# Swapping side chains in a minibinder against ATP synthase subunit epsilon

Our target is the F0F1 ATP synthase subunit epsilon from Aeriscardovia aeriphila.

Target sequence: MMTDDSVKASRKQFDLNLVASDHPVFTSPAKFVVIPDVAGSMGFLPGHEPVLTILGKGRVRIVDAEGNRHFFDVDGGFASFDENKLTVAVPHCSEELHAAHTSAGEQA

Starting binder sequence: SKRYFILPLRLKDKKGNVIRDFRLRVETESEGMAIIAEFLKNSKKDPKKFEKSFKKKYGKIIISEN

The two are predicted to dock like this:
């Protein structure tokens, strides 16, 4: 029984905000995100427990709420998950532009 | 029930070898971010000395270390 908005949002998607030091990069509802954390990688699903972590060097992998995949190469930063929201803050990142594998869609 | 964040931290020596993995339990995002800032600022210069002082300062909120 879905009785409130937070329970409903936790079951289907969560809010993702990826910010570089000089600009917002990607803000969207997401179903799944993997970040390069201290131990290799850490995955986030809707309703994930509260976490603060430091990012290592690697790739942020995003499945948005529509199922499209996005990839960003990062070298350091941090991530915070709380209240069904994931914020990823990095000094620099670059998007993998041919990452439109999930759709016949246009790039950038 | 009391809400908290898990804060995993990895301390490396100057050669890049892992000295210690910590998991801290912090009550607020602000508390966690302050610890992250301290860790990033101070852990690289003398990692073994940093480990000792860090454990002394935060020992009560370290919930695991490897």
């Amino acid at each position: 029984m879905m009785t409130d908005d937070s329970v409903k949002a936790s079951r289907k998607q969560f809010d993702l905000n990826l910010v570089a030091s000089d600009h917002p990069v990607f803000t969207s509802p997401a179903k799944f995100v993997v970040i390069p954390d201290v131990a290799g990688s850490m995955g986030f699903l809707p309703g994930h427990e509260p976490v603060l972590t430091i990012l290592g060097k690697g790739r942020v992998r995003i499945v948005d709420a529509e199922g499209n995949r996005h990839f960003f190469d990062v070298d350091g930063g941090f991530a915070s998950f709380d209240e069904n929201k994931l914020t990823v803050a990095v000094p620099h990142c670059s998007e993998e532009l041919h990452a439109a594998h999930t759709s016949a869609g246009e790039q950038a | 029930s009391k809400r908290y964040f898990i804060l995993p931290l990895r301390l490396k020596d100057k050669k890049g070898n892992v000295i210690r993995d910590f998991r801290l339990r912090v009550e607020t995002e602000s508390e966690g971010m302050a610890i992250i800032a301290e860790f990033l600022k101070n852990s690289k210069k003398d990692p073994k000395k940093f480990e000792k002082s860090f454990k002394k300062k935060y020992g009560k909120i370290i919930i695991s270390e490897n």

The structures and binding changes are all computed rather than measured, and reflect how each variant's predicted interface is rated.

## F5L and R10E

Variant F5L with R10E, scored against the target, shows a loss in predicted affinity. In the starting design, both positions lie on the binder's first strand. F5 rests against the target's P50, V51, L52 and D82, while R10 lies against the target's V38 and hydrogen-bonds to its backbone.

The variant cannot be placed reliably on the target. One swap shrinks a hydrophobic side chain and the other reverses a charge, and either could be responsible. Our template, meaning the best design so far, remains the starting one.

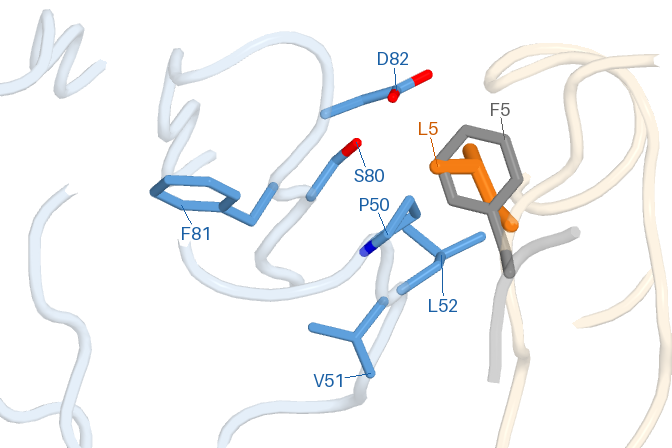
F5L is shown beside the target's P50, V51, L52 and D82, with the old side chain gray, the new one orange and target residues blue. In every panel, a dashed line is a polar contact in that particular model; some don't hold up in repeat predictions, and the text doesn't count them.

## K12Q

Modeling suggests that, upon K12Q, the binder gains affinity for the target. This swap removes a positive charge from the first strand, but neither lysine nor glutamine holds a steady contact with the target. Elsewhere, M33 on the binder's first helix picks up the target's L52. Any benefit seems indirect, and we carry K12Q forward in the template.

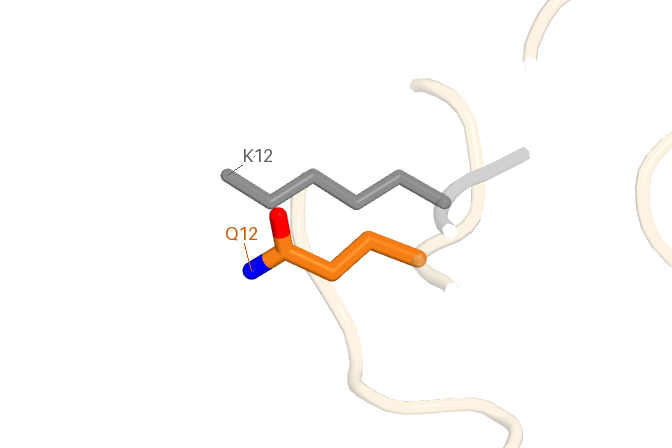
K12Q is shown with no target residue near enough to draw.

## D21N

The predicted verdict on D21N is reduced binding. Position 21 is on the binder's second strand and has no lasting target contact before or after losing its charge. The binder's R3 even gains a contact with the target's E83, so the contacts don't explain the loss. We keep D21.

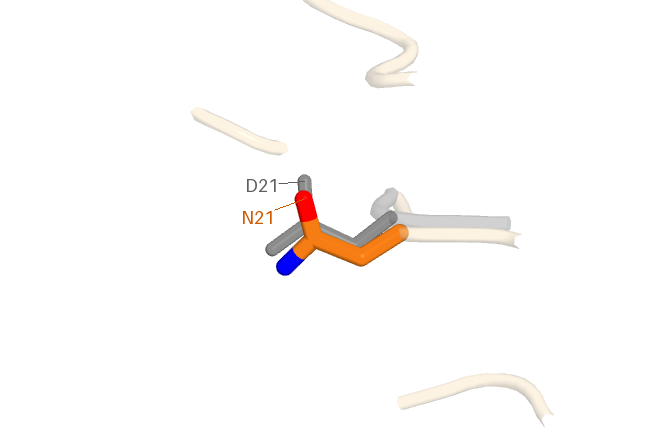
D21N is shown with no target residue within drawing range.

## F5L and M33F

Once F5L and M33F are made, the binder is expected to grip the target more loosely than the template does. Where the binder's F5 sits firmly against the target's P50, V51, L52 and D82, leucine only grazes those residues and S80. On the helix, F33 reaches the same target residues as M33, namely L52 and F78.

The looser fit at position 5 may contribute, but so may exchanging a flexible methionine for a rigid ring. Neither swap is kept.

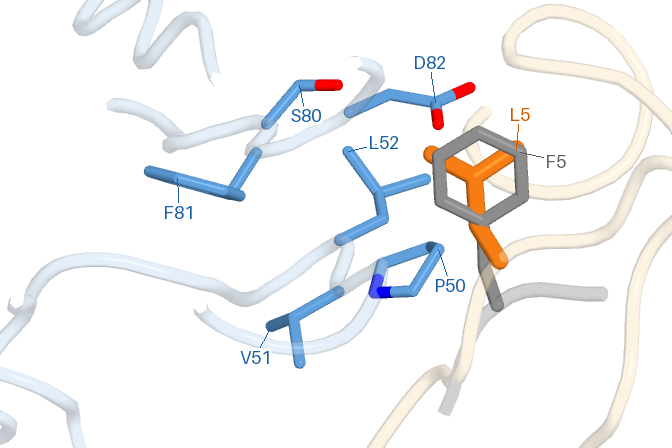
F5L is shown with the target's P50, V51, L52, S80 and D82.

## F5N and F39W

We evaluate F5N with F39W, and the pair badly hurts predicted binding. Asparagine puts a small polar group where the binder's F5 covers a largely hydrophobic patch around the target's P50, V51 and L52. Tryptophan enlarges a helix residue that only brushes the target's I54. No dependable bound structure emerges, and this pair alone can't divide the blame. The template stands.

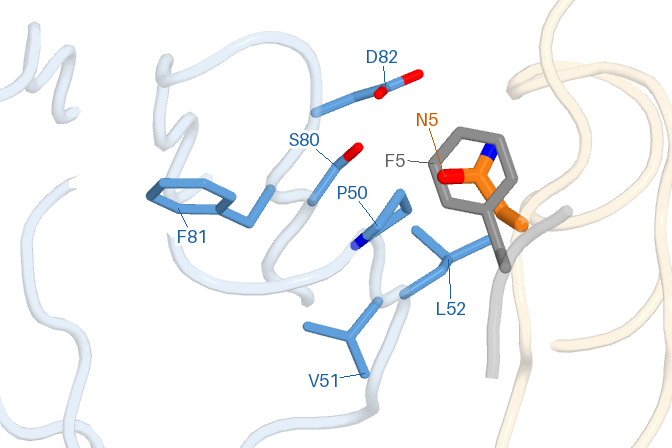
F5N is shown near the target's P50, V51, L52 and D82.

## L7Y and I36V

Variant L7Y with I36V, modeled against the target, shows a large loss in affinity. In the template, the binder's strand residue L7 lightly touches the target's L52, and its helix residue I36 leans on the target's L52 and I54.

The variant's placement is uncertain. Tyrosine might crowd this hydrophobic surface, or the shorter valine might leave a gap over it. We drop both swaps.

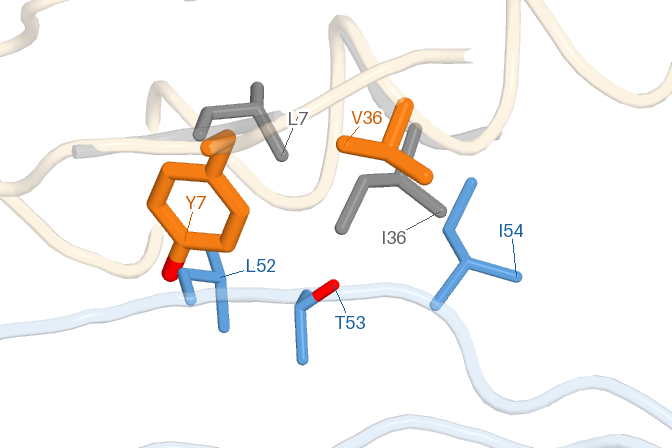
L7Y and I36V are shown with the target's L52, T53 and I54, with the variant laid onto the earlier design's pose.

## R3M

Modeling suggests that, upon R3M, the binder loses affinity for the target. R3 sits in a loop just before the binder's first strand. It forms salt bridges with the target's D82 and E83 in the starting design, though in the template it makes only faint contact with D82.

With methionine, the binder has no well-defined position on the target. Perhaps the positive charge matters near these acids even when the contact is loose. R3 stays.

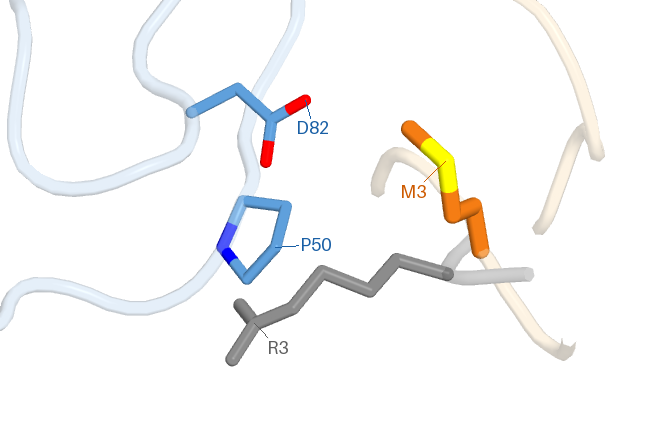
R3M is shown beside the target's P50 and D82.

## F5N

For F5N on its own, the predicted verdict is greatly reduced binding. The binder gives up the ring that covers the target's P50, V51, L52 and D82, and no trustworthy complex is found. So this swap is enough for a large loss without F39W. A polar amide probably makes a poor partner for the hydrophobic part of that patch, and we set it aside.

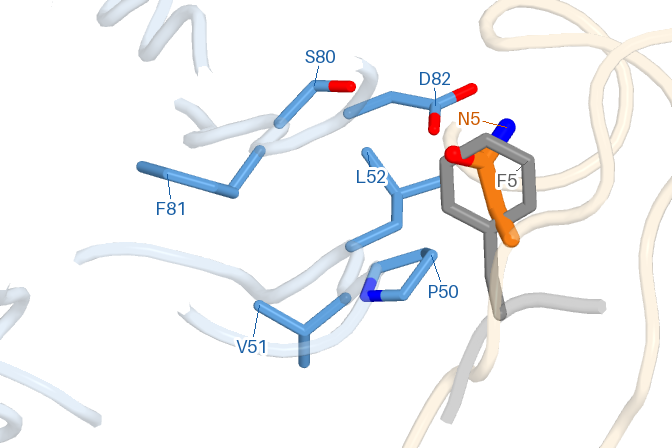
F5N is shown among the target's P50, V51, L52, S80, F81 and D82.

## R3F

Once R3F is made, the binder is expected to hold the target far more loosely than the template does. The binder's light contact with the target's D82 gives way to an uncertain binding mode. Methionine and phenylalanine both remove the charge here, and both fare worse, which suggests that this acidic corner prefers a positive partner. Again we keep arginine.

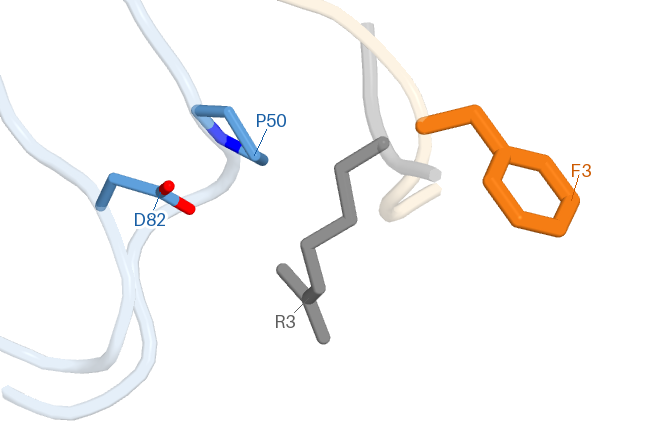
R3F is shown next to the target's P50 and D82.

## F39Y

Evaluating F39Y, we find that it hurts predicted binding. The binder's F39 just skims the target's I54, and with tyrosine the complex is no longer predicted with confidence. The added hydroxyl may be awkward in hydrophobic surroundings, although so slight a contact explains little. The template keeps F39.

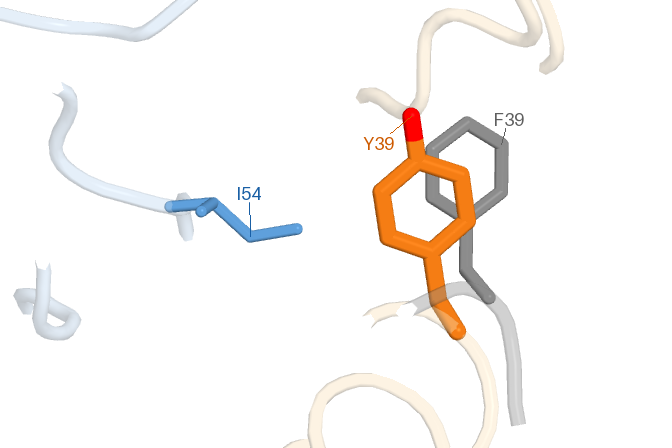
F39Y is shown with the target's I54.

## Y4I and R10L

Variant Y4I with R10L, scored against the target, shows a steep loss in predicted affinity. In the template, the binder's loop residue Y4 is marginally in contact with the target's P50, while R10 lies along the target's loop at V38 and A39.

We get no reliable placement for the variant. Leucine can't offer arginine's side-chain hydrogen bonds, which might matter here, but the loss of the tyrosine could matter too. Neither swap goes forward.

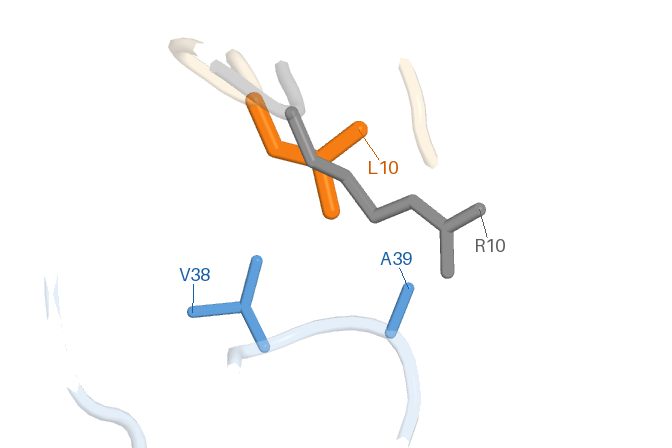
R10L is shown beside the target's V38 and A39.

## P8I and I36M

Modeling suggests that, upon P8I and I36M, the binder gains affinity for the target. On the binder's first strand, P8 touches only the target's T53. I8 keeps that contact, reaches the target's M42, and adds backbone hydrogen bonds with L52 and T53. Proline lacks a backbone amide hydrogen, so replacing it plausibly lets the two strands pair more fully.

On the helix, M36 retains isoleucine's contacts with the target's L52 and I54 and extends to F78, as a longer, flexible side chain can. Meanwhile, the binder's F5 loses the target's L52. Both swaps add contacts, so we can't credit just one, and both enter the template.

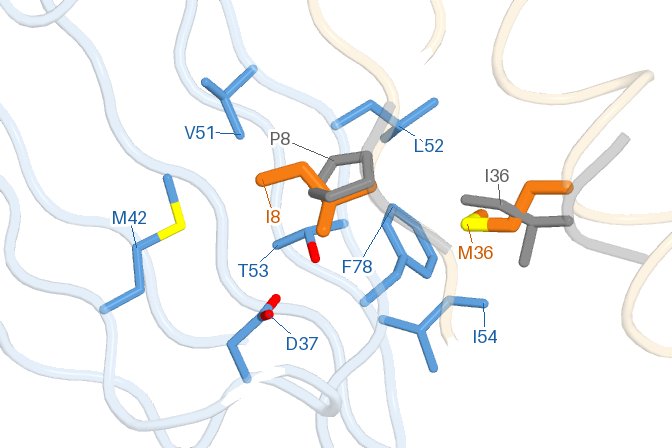
P8I and I36M are shown with the target's M42, L52, T53, I54 and F78.

## I8V and E29K

The predicted verdict on I8V with E29K is weaker binding. The binder's V8 preserves the backbone hydrogen bonds with the target's L52 and T53, but loses isoleucine's packing against M42 and T53. On the helix, E29 hydrogen-bonds to the target's S80, whereas K29 only glances off S80 and L52. The target's L52 also regains the binder's F5 and loses its M33.

Notice that the strand pairing survives, so the loss probably comes from the side chains, though we can't say which. The template is unchanged.

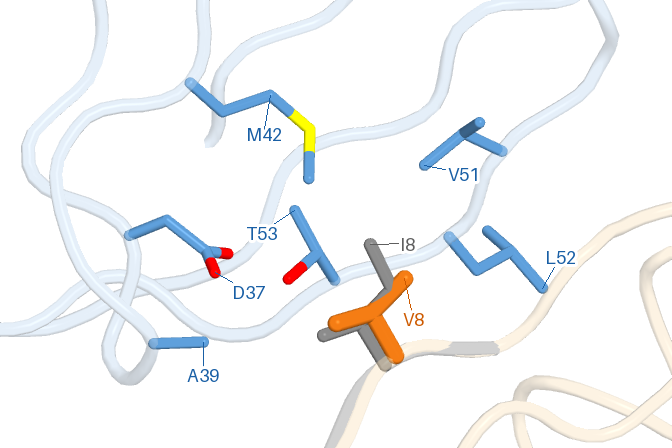
I8V is shown near the target's M42, V51, L52 and T53.

## Y4K and L7K

Once Y4K and L7K are made, we expect the binder to grip the target much more loosely than the template does. The binder's Y4 only just meets the target's P50, but L7 now sits squarely against the target's L52. With two lysines, the binding mode is unresolved. Placing a charge against that leucine is a plausible cost, though Y4K may share the blame. We discard both.

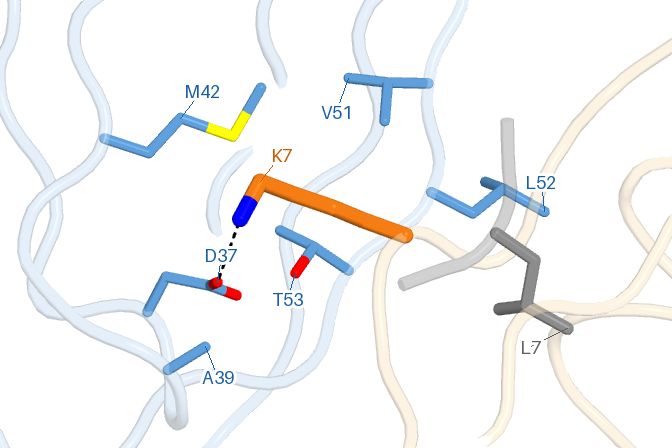
L7K is shown with the target's M42, V51, L52 and T53.

## F5L and R10H

We evaluate F5L with R10H, and the pair helps predicted binding. Of the target's P50, V51 and D82, all contacted by the binder's F5, leucine keeps only P50. H10 stays against the target's V38 and A39, and trades arginine's hydrogen bond to the V38 backbone for one to D37.

Around it, the binder's Q12 now meets the target's V38, and the binder's loop residue V18 meets V38 and A39, while I8 loses its packing against the target's T53. A closer fit to this target loop may outweigh the lost contacts. But F5L also appears in two losing pairs on earlier templates, and neither swap is tested alone, so the credit belongs to the combination. It becomes the template.

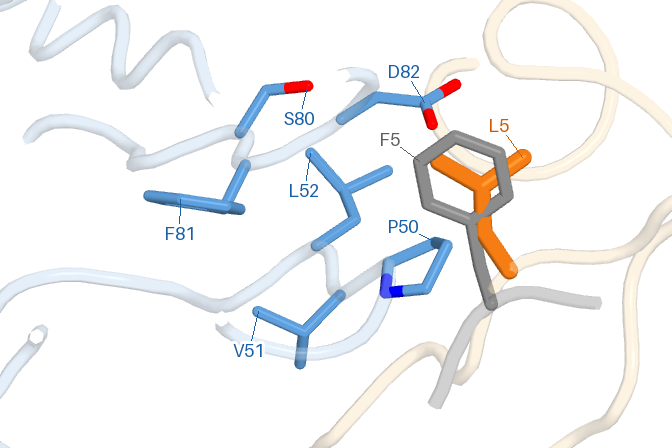
F5L is shown alongside the target's P50, V51, L52 and D82.

## V18K and M36F

Variant V18K with M36F, modeled against the target, shows a large drop in affinity. The binder's V18 nestles against the target's V38 and A39, and M36 spreads across the target's L52, T53, I54 and F78. The variant finds no convincing placement. Lysine brings a charge to a small hydrophobic contact, and phenylalanine may be too rigid to follow methionine's path. Either could explain the loss, and we keep the template.

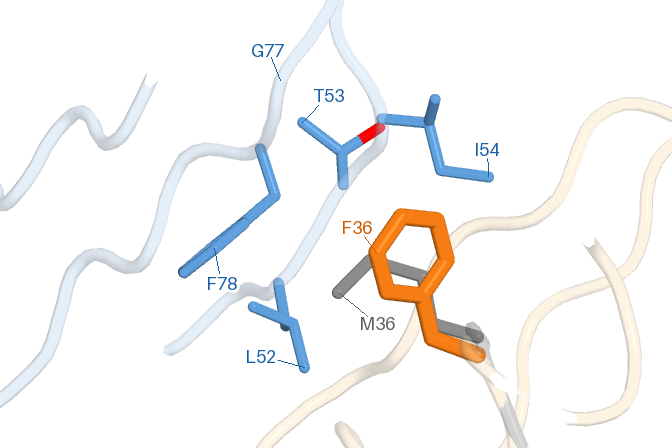
M36F is shown with the target's L52, T53, I54 and F78.

## The final design and what this target favors

The best design carries F5L, P8I, R10H, K12Q and I36M. It is predicted to bind far better than the starting design, and its modeled interface is confident.

Final binder sequence: SKRYLILILHLQDKKGNVIRDFRLRVETESEGMAIMAEFLKNSKKDPKKFEKSFKKKYGKIIISEN

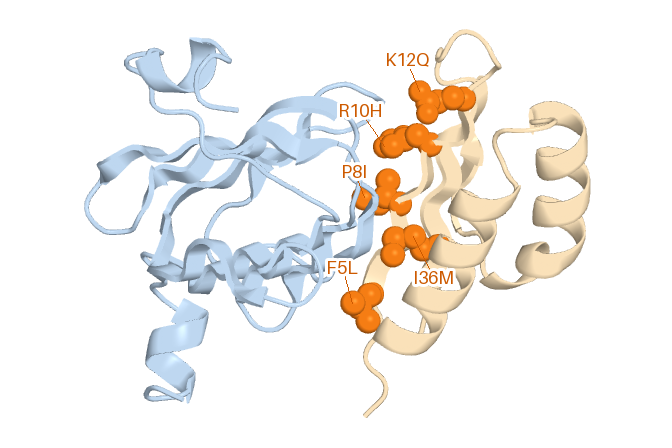
The final complex is shown with the target pale blue, the binder pale orange and the side chains that differ from the start as orange spheres.

So what does this target want? The predictions favor a paired strand, with the backbones of the binder's I6 and I8 hydrogen-bonding along the target's P50, L52 and T53. They favor hydrophobic side chains along it: the binder's L5 against the target's P50, L7 against L52, I8 against M42 and V51, and L9 against I54. The binder's helix completes the cover, with flexible methionines at 33 and 36 reaching the target's L52 and F78, and M36, F39 and L40 meeting its I54.

At the edges, the predictions favor matched polar partners. The binder's R3 forms salt bridges with the target's D82 and E83, E29 hydrogen-bonds to the target's S80, and H10 to its D37. The binder's H10, Q12 and V18 also gather around the target's V38.

The clearest things to avoid in the binder, judging by single swaps, are a hydrophobic residue at 3, asparagine at 5 or 21, and tyrosine at 39. Paired swaps argue more tentatively against lysine at 7, 18 or 29, glutamate or leucine at 10, valine at 8 or 36, and new aromatic rings at 7, 33 or 36.